# Fitting a nanobody to an SsgA family regulator

A tryptophan on a strand of the target offered its broad, flat ring to a binder. It shared the site with another tryptophan, a phenylalanine and loops rich in acidic side chains. The target was an SsgA family sporulation/cell division regulator from Streptosporangiaceae, and the binder was a nanobody.

Target sequence: MTSQVRTRLTLWNVDRPEEPIVATAVYSPADPYAMRLSFPGLGEPWTFARALLAEGLEEPVGDGDVRIAPAEAEDWIEIVLFSGQPRECRLFAPRDQVTSFVDRCFRLVPLGREDEWIDWDRQIALIRGVA

Starting nanobody: QVQLQESGGGLVQAGGSLRLSCAASGRSVSNAIIGWYRQAPGKERELVATIFRDGSTKYADSVRGRFTIARDNAKNTVYLQMNSLNPEDTAVYYCNAFVLGSGYSTPYYYWGQGTQVTVSS

Here is the predicted structure of the unmutated complex.
């Protein structure tokens, strides 16, 4: 019952143009609005809305220090981390890898059905400290 | 398919300036992401400056404010203007073209042969 979508995204950066970074993207219905992107050698994943990734396939979108957009080349997606900061990191991913992940996420939990996976009684109890 | 040739290196006194050129042949690099990298003896190659297709630029912290990357599409050439040079800038400087190809899931990259920059104290 605890299905999740897990895939590897190949990410390219000009810092080391010959060496892709293979990150792990994970989506779980337990947190139906969010996805996680984990990088080798880093302790904590980047967490952001799955909708941000889906919308970024078609047009530039951003939320906080993450920006996602179609790249200047048709078959590529740009993912910007630390957007607007001196450490800004521009990553390029193949469109087909990102599209495949997004499609699988929304096949698992369709758009508009996210709240069906949230235990609202438990979430209210946790906010009120009665869990 | 793309050949890159760096020029403009040499010996310069500290505080001086040099302008490196990266001339491309074989095809236009106007749609490529062009970067300058450098490698000092015993160190790993490091990014110095990048110019993206949209004209935005990125610089290593160690060169910010001193180096300027610029693209001349009419000459199919990218320049690195290096001002206020110090001995720690001594390295072989390489040009790289990074191309996000259509119909492929892997970018193409092409390196020049490198040009030596030596900054004397």

Every structure and binding outcome here came from computation, with nothing measured. Numbering runs sequentially along each chain rather than following an antibody scheme.

That tryptophan was W76. The nanobody's CDR3 loop lay across it and the target's W12 and F92, CDR2 reached the target's E72 and R90, and framework residues met the target loop from V14 to E18. Each mutant was built on, and compared with, the best design so far, called the template.

## K58→Y

In the nanobody's CDR2, K58 formed a salt bridge with the target's D15. With tyrosine there, the mutant ranked lower.

Y58 found no lasting partner, and the salt bridge from binder D54 to target R90 also disappeared. A neutral ring probably could not replace a positive charge facing an aspartate.

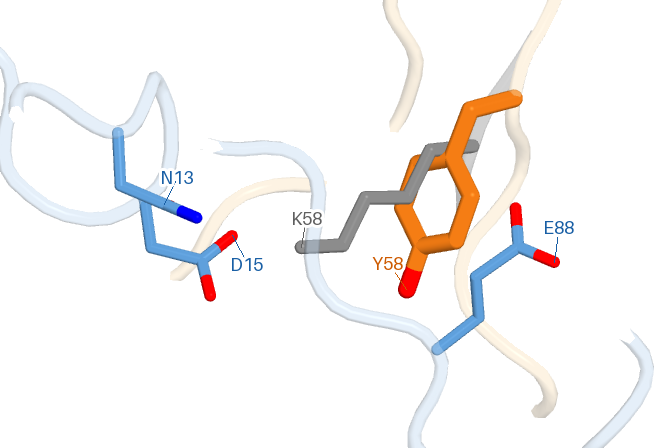
K58→Y is shown with the old side chain in gray, the new one in orange, and target residues N13, D15 and E88 in blue. Each close-up shows one of several predicted models, with close polar atoms joined by dashes; the discussion ignores those that don't recur across predictions.

## Y109→H

Y109, in CDR3, rested against the target's E18. Substituting histidine weakened predicted binding.

H109 still touched E18, so the contacts did not explain the drop. The smaller, more polar ring may have suited this spot less well.

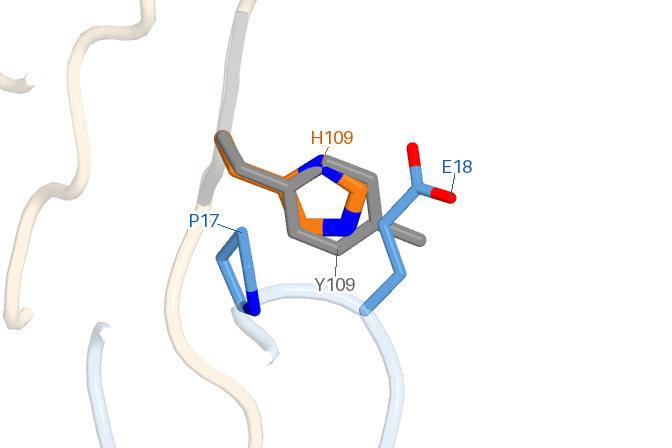
Y109→H is shown beside target P17 and E18.

## F98→I and P107→I

Two CDR3 residues became isoleucine: F98, which lay against the target's P17, and P107, which touched its W12 and W76. The mutant ranked far lower.

No reliable binding arrangement emerged. Losing proline's rigidity may have reshaped the loop, but either substitution could have been responsible.

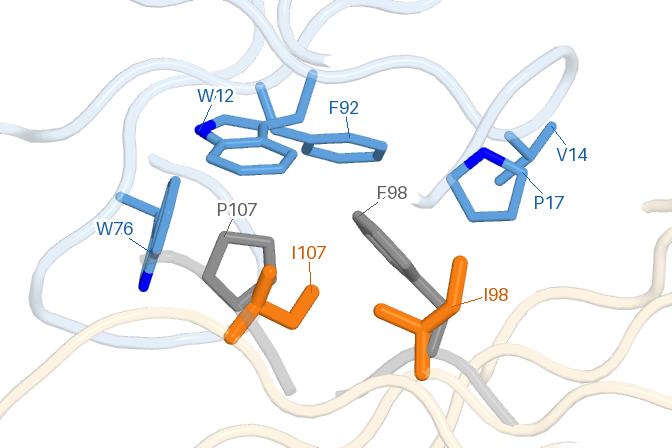
F98→I and P107→I are laid onto the template's pose, with target W12, V14, P17, W76 and F92.

## F98→Y and Y109→F

This pair added a hydroxyl to binder F98, next to target P17, and removed one from binder Y109, next to target E18. Predicted binding was much weaker.

The nanobody could not be placed with confidence. Burying a hydroxyl at position 98 might have been costly, although neither substitution was tested alone.

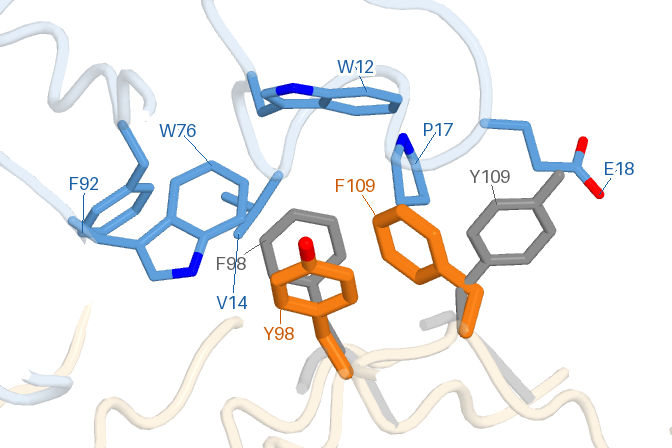
F98→Y and Y109→F are overlaid on the template's pose, with target W12, V14, P17, E18, W76 and F92.

## T50→Q

T50 in CDR2 sat against the target's V14. The glutamine mutant ranked far below the template.

Q50 only grazed V14 and D15, and the salt bridges from binder R53 to target E72 and from binder D54 to target R90 were lost. The longer polar side chain probably fitted poorly beside the valine and shifted CDR2.

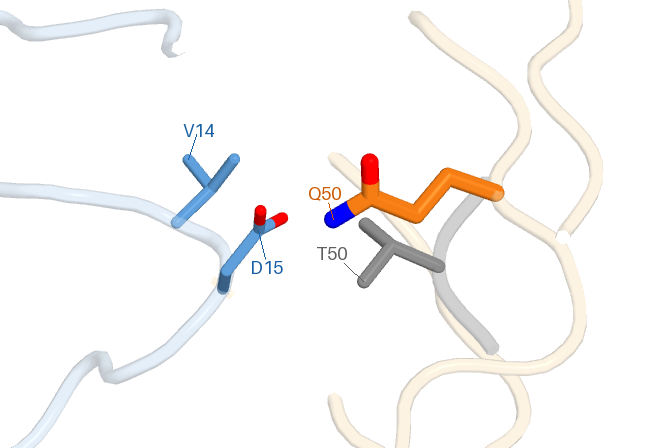
T50→Q is shown with target V14 and D15.

## F98→M

Methionine replaced the CDR3 phenylalanine that leaned on the target's P17. This mutant ranked higher and became the template.

M98 made only light contact with the target's W12, V14 and F92. Binder Y109, however, gained packing against target W12 and P17 and a hydrogen bond to the E18 backbone. Binder E44 lost its salt bridge to target R16, and binder W111 its hydrogen bond to E18. A flexible, unbranched hydrophobic side chain may have let its neighbors settle closer to the target.

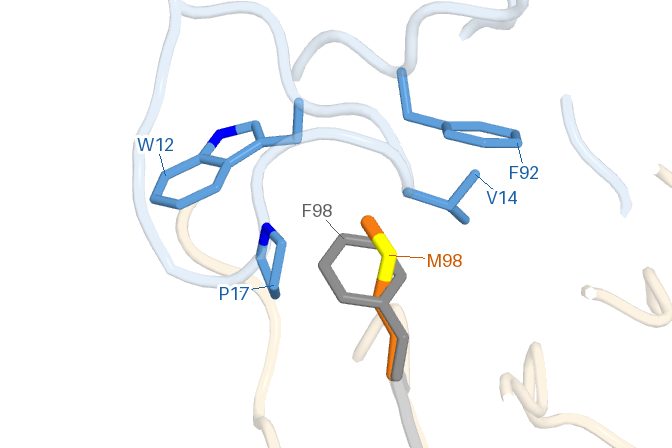
F98→M is shown among target W12, V14, P17 and F92.

## S102→R

In the template, now carrying M98, S102 of CDR3 hydrogen-bonded to the target's D75. Predicted binding was weaker with arginine.

R102 instead lay against the target's E74 and formed a salt bridge with it. That pairing apparently did not repay the lost hydrogen bond and the cost of ordering a long side chain.

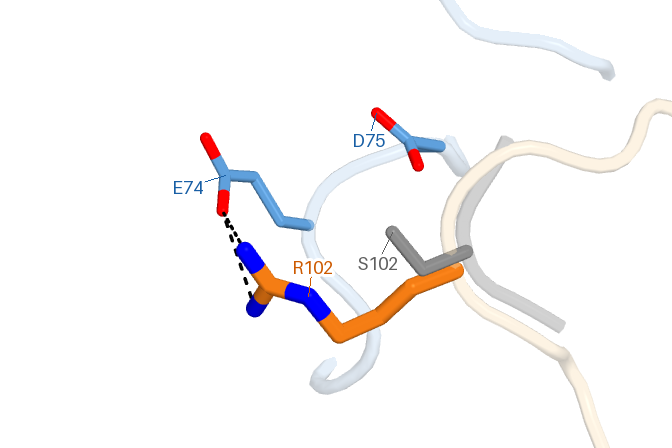
S102→R is shown beside target E74 and D75.

## S28→P and S102→R

The same arginine substitution, at the serine facing target D75, was joined by proline at S28, a CDR1 residue with no persistent target contact. The pair ranked lower.

P28 made no lasting contact either, while R102 again paired with target E74. The proline offered no evident rescue.

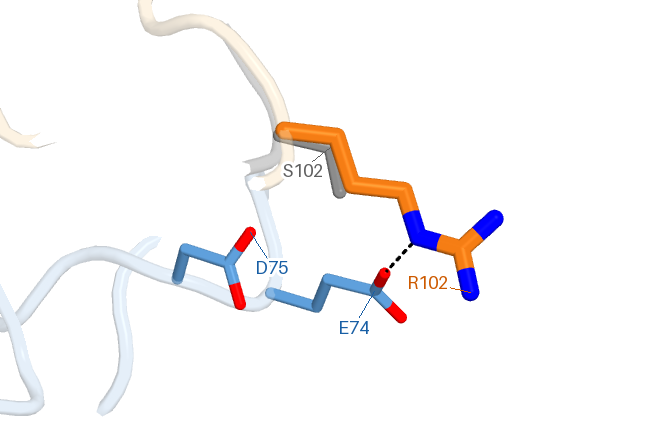
The S102→R substitution of this pair is shown with target E74 and D75.

## Y109→I

Binder Y109 now touched the target's W12, P17 and E18 and hydrogen-bonded to the E18 backbone. Isoleucine left the ranking about the same, so tyrosine stayed.

I109 kept only the packing against P17 and E18. Elsewhere, binder E44 regained its salt bridge with target R16 and binder M98 met P17, which may have offset the losses.

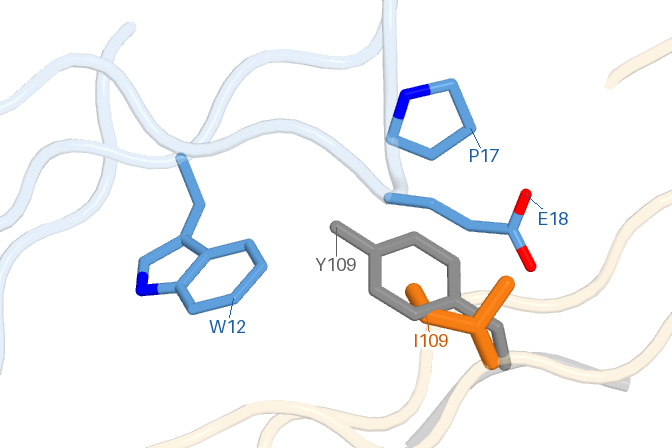
Y109→I is shown with target W12, P17 and E18.

## Y104→F

Y104 in CDR3 merely brushed the target's W76. Changing it to phenylalanine made little difference to predicted binding, and the template was kept.

F104 only skimmed target D75 and W76, suggesting that the hydroxyl had contributed little.

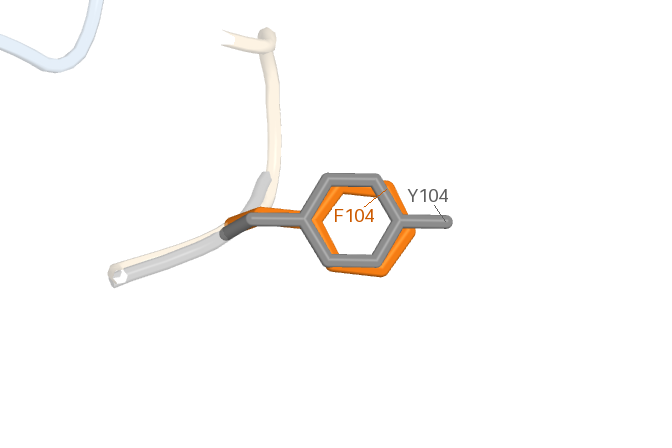
Y104→F is shown with no target residue near enough to be drawn.

## L100→Y

L100 in CDR3 nestled among the target's A73, W76 and F92. With tyrosine in its place, the mutant ranked much lower.

The modelled complex was too uncertain to read contacts from. A larger, rigid ring with a polar tip probably did not fit the space that leucine filled.

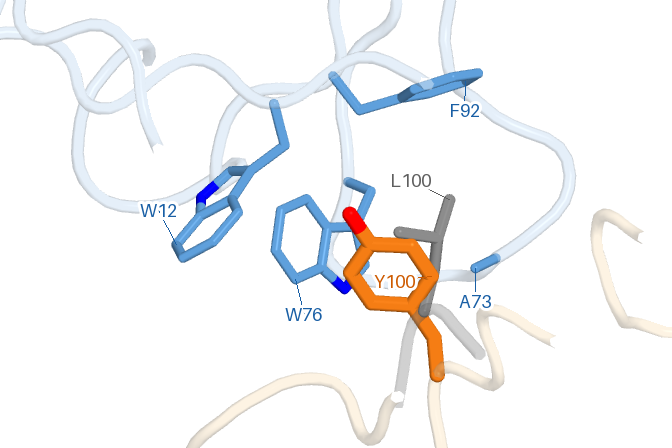
L100→Y is laid onto the template's pose, with target W12, A73, W76 and F92.

## S102→R and T106→E

Within CDR3, arginine replaced the serine bonded to target D75, and glutamate replaced the threonine resting on target W12. The mutant ranked about level with the template and was not adopted.

R102 bridged to target E74, and E106 maintained the contact with W12. Since arginine alone had ranked lower, glutamate seemed to compensate, perhaps by balancing the loop's charge.

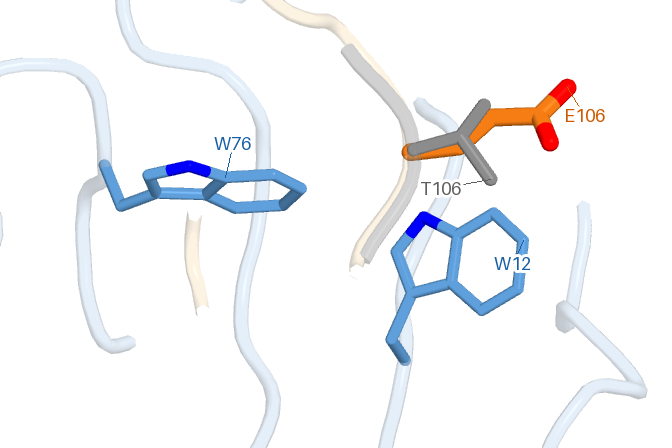
The T106→E substitution of this pair is shown with target W12 and W76.

## S102→R and Y104→E

Binder S102, the partner of target D75, again became arginine, while binder Y104, at the fringe of target W76, became glutamate. Predicted binding was essentially unchanged, and the template stood.

R102 paired with target E74, and E104 hardly touched W76. Here too a nearby acid appeared to offset the arginine without adding a firm contact.

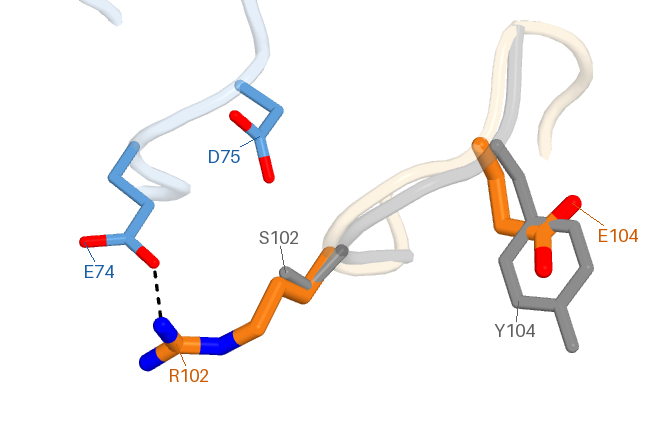
S102→R and Y104→E are shown with target E74 and D75.

## R53→L and Y104→E

R53 in CDR2 held the target's E72 through packing, a salt bridge and a hydrogen bond to its backbone. It became leucine, and binder Y104, lightly touching target W76, became glutamate. Predicted binding was stronger, and both substitutions entered the template.

L53 packed against target E72 and A73, and binder D54 also gained packing on E72. E104 remained peripheral, near target W76 and P94. Closer nonpolar contact may have outweighed the lost salt bridge, but neither substitution was tested alone, so the credit belonged to the pair.

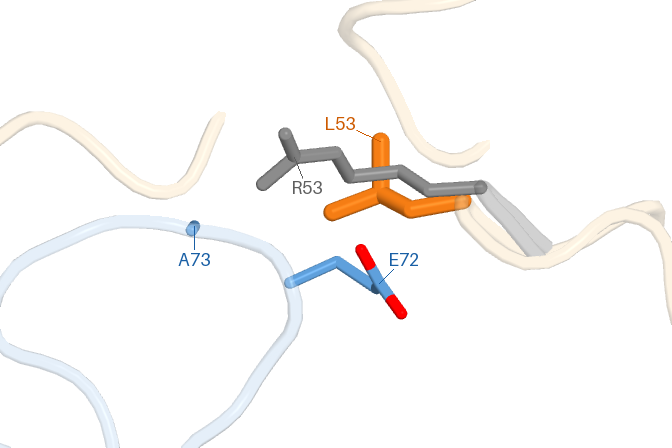
The R53→L substitution of this pair is shown beside target E72 and A73.

## E104→D and T106→V

Binder E104, which grazed target W76 and P94, was shortened to aspartate, and binder T106, lying on target W12, became valine. The ranking barely moved, and neither was carried forward.

Both new residues kept the old contacts. Valine resembles threonine in shape, so the hydroxyl was probably dispensable against W12.

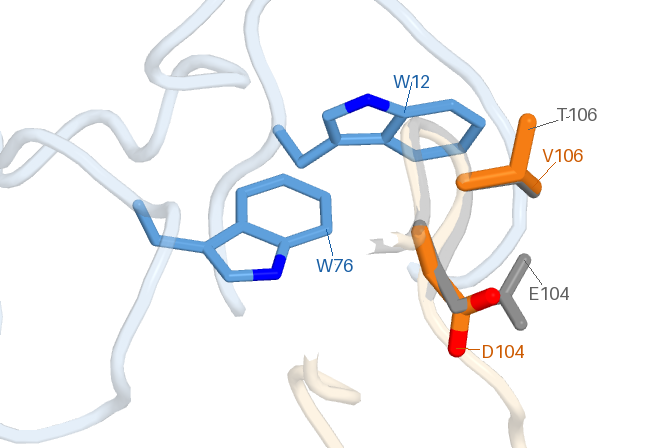
E104→D and T106→V are shown with target W12 and W76.

## I33→A and T50→W

I33 in CDR1, which touched target F92, shrank to alanine, while T50 in CDR2, against target V14, grew to tryptophan. Predicted binding weakened sharply.

There was no dependable pose to inspect. Crowding at position 50 would agree with the glutamine result, though lost packing on F92 could also have mattered.

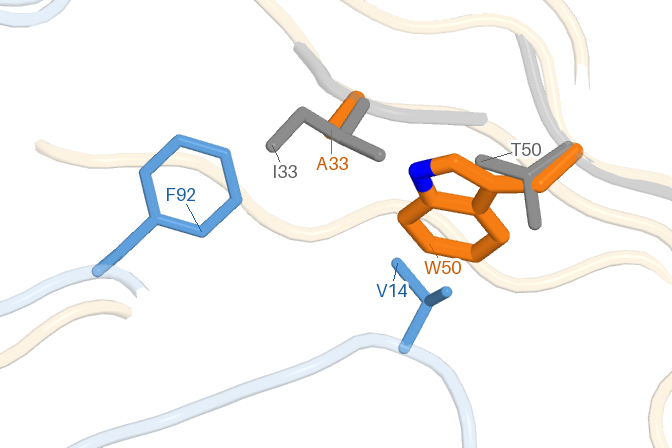
I33→A and T50→W are overlaid on the template's pose, with target V14 and F92.

## E104→D

Binder E104, in glancing contact with target W76 and P94, was changed to aspartate on its own. The mutant ranked about the same, and glutamate stayed.

D104 made the same faint contacts, so side-chain length seemed unimportant at this edge.

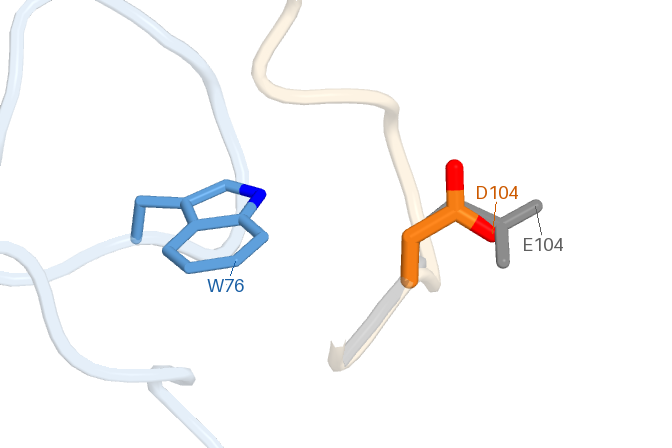
E104→D is shown near target W76.

## The resulting nanobody

The best design carried F98→M, R53→L and Y104→E. It ranked far higher than the starting nanobody, and its interface was predicted with confidence.

Final sequence: QVQLQESGGGLVQAGGSLRLSCAASGRSVSNAIIGWYRQAPGKERELVATIFLDGSTKYADSVRGRFTIARDNAKNTVYLQMNSLNPEDTAVYYCNAMVLGSGESTPYYYWGQGTQVTVSS

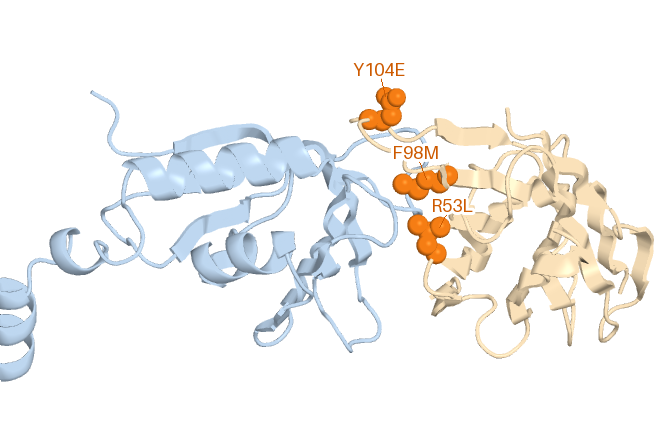
The whole final complex is shown with the target in pale blue, the nanobody in pale orange, and the side chains that differ from the start as orange spheres.

## What this target wants from a binder

The predictions favored moderately sized hydrophobic side chains over the target's W12, W76 and F92: leucine at binder position 100 and flexible methionine at 98, supported by I33 and P107. Position 109 accepted tyrosine or isoleucine against target P17 and E18. Leucine at 53, introduced with glutamate at 104, suited the surface at target E72 and A73.

Around that core, the favored design kept a small threonine at 50 against target V14, lysine at 58 opposite D15, and serine at 102 bonded to D75. Binder D54 and S56 held target R90, the CDR3 backbone bonded to target D75 and W76, and framework Y37 and W111 met target P17, though these contacts were not tested directly. Positions 104 and 106 appeared tolerant.

The predictions argued against bulkier residues at 50 and 100, tyrosine at 58, histidine at 109, and arginine at 102 without an accompanying acid in the loop. Despite the target's acidic loops, they did not reward simply adding positive charge.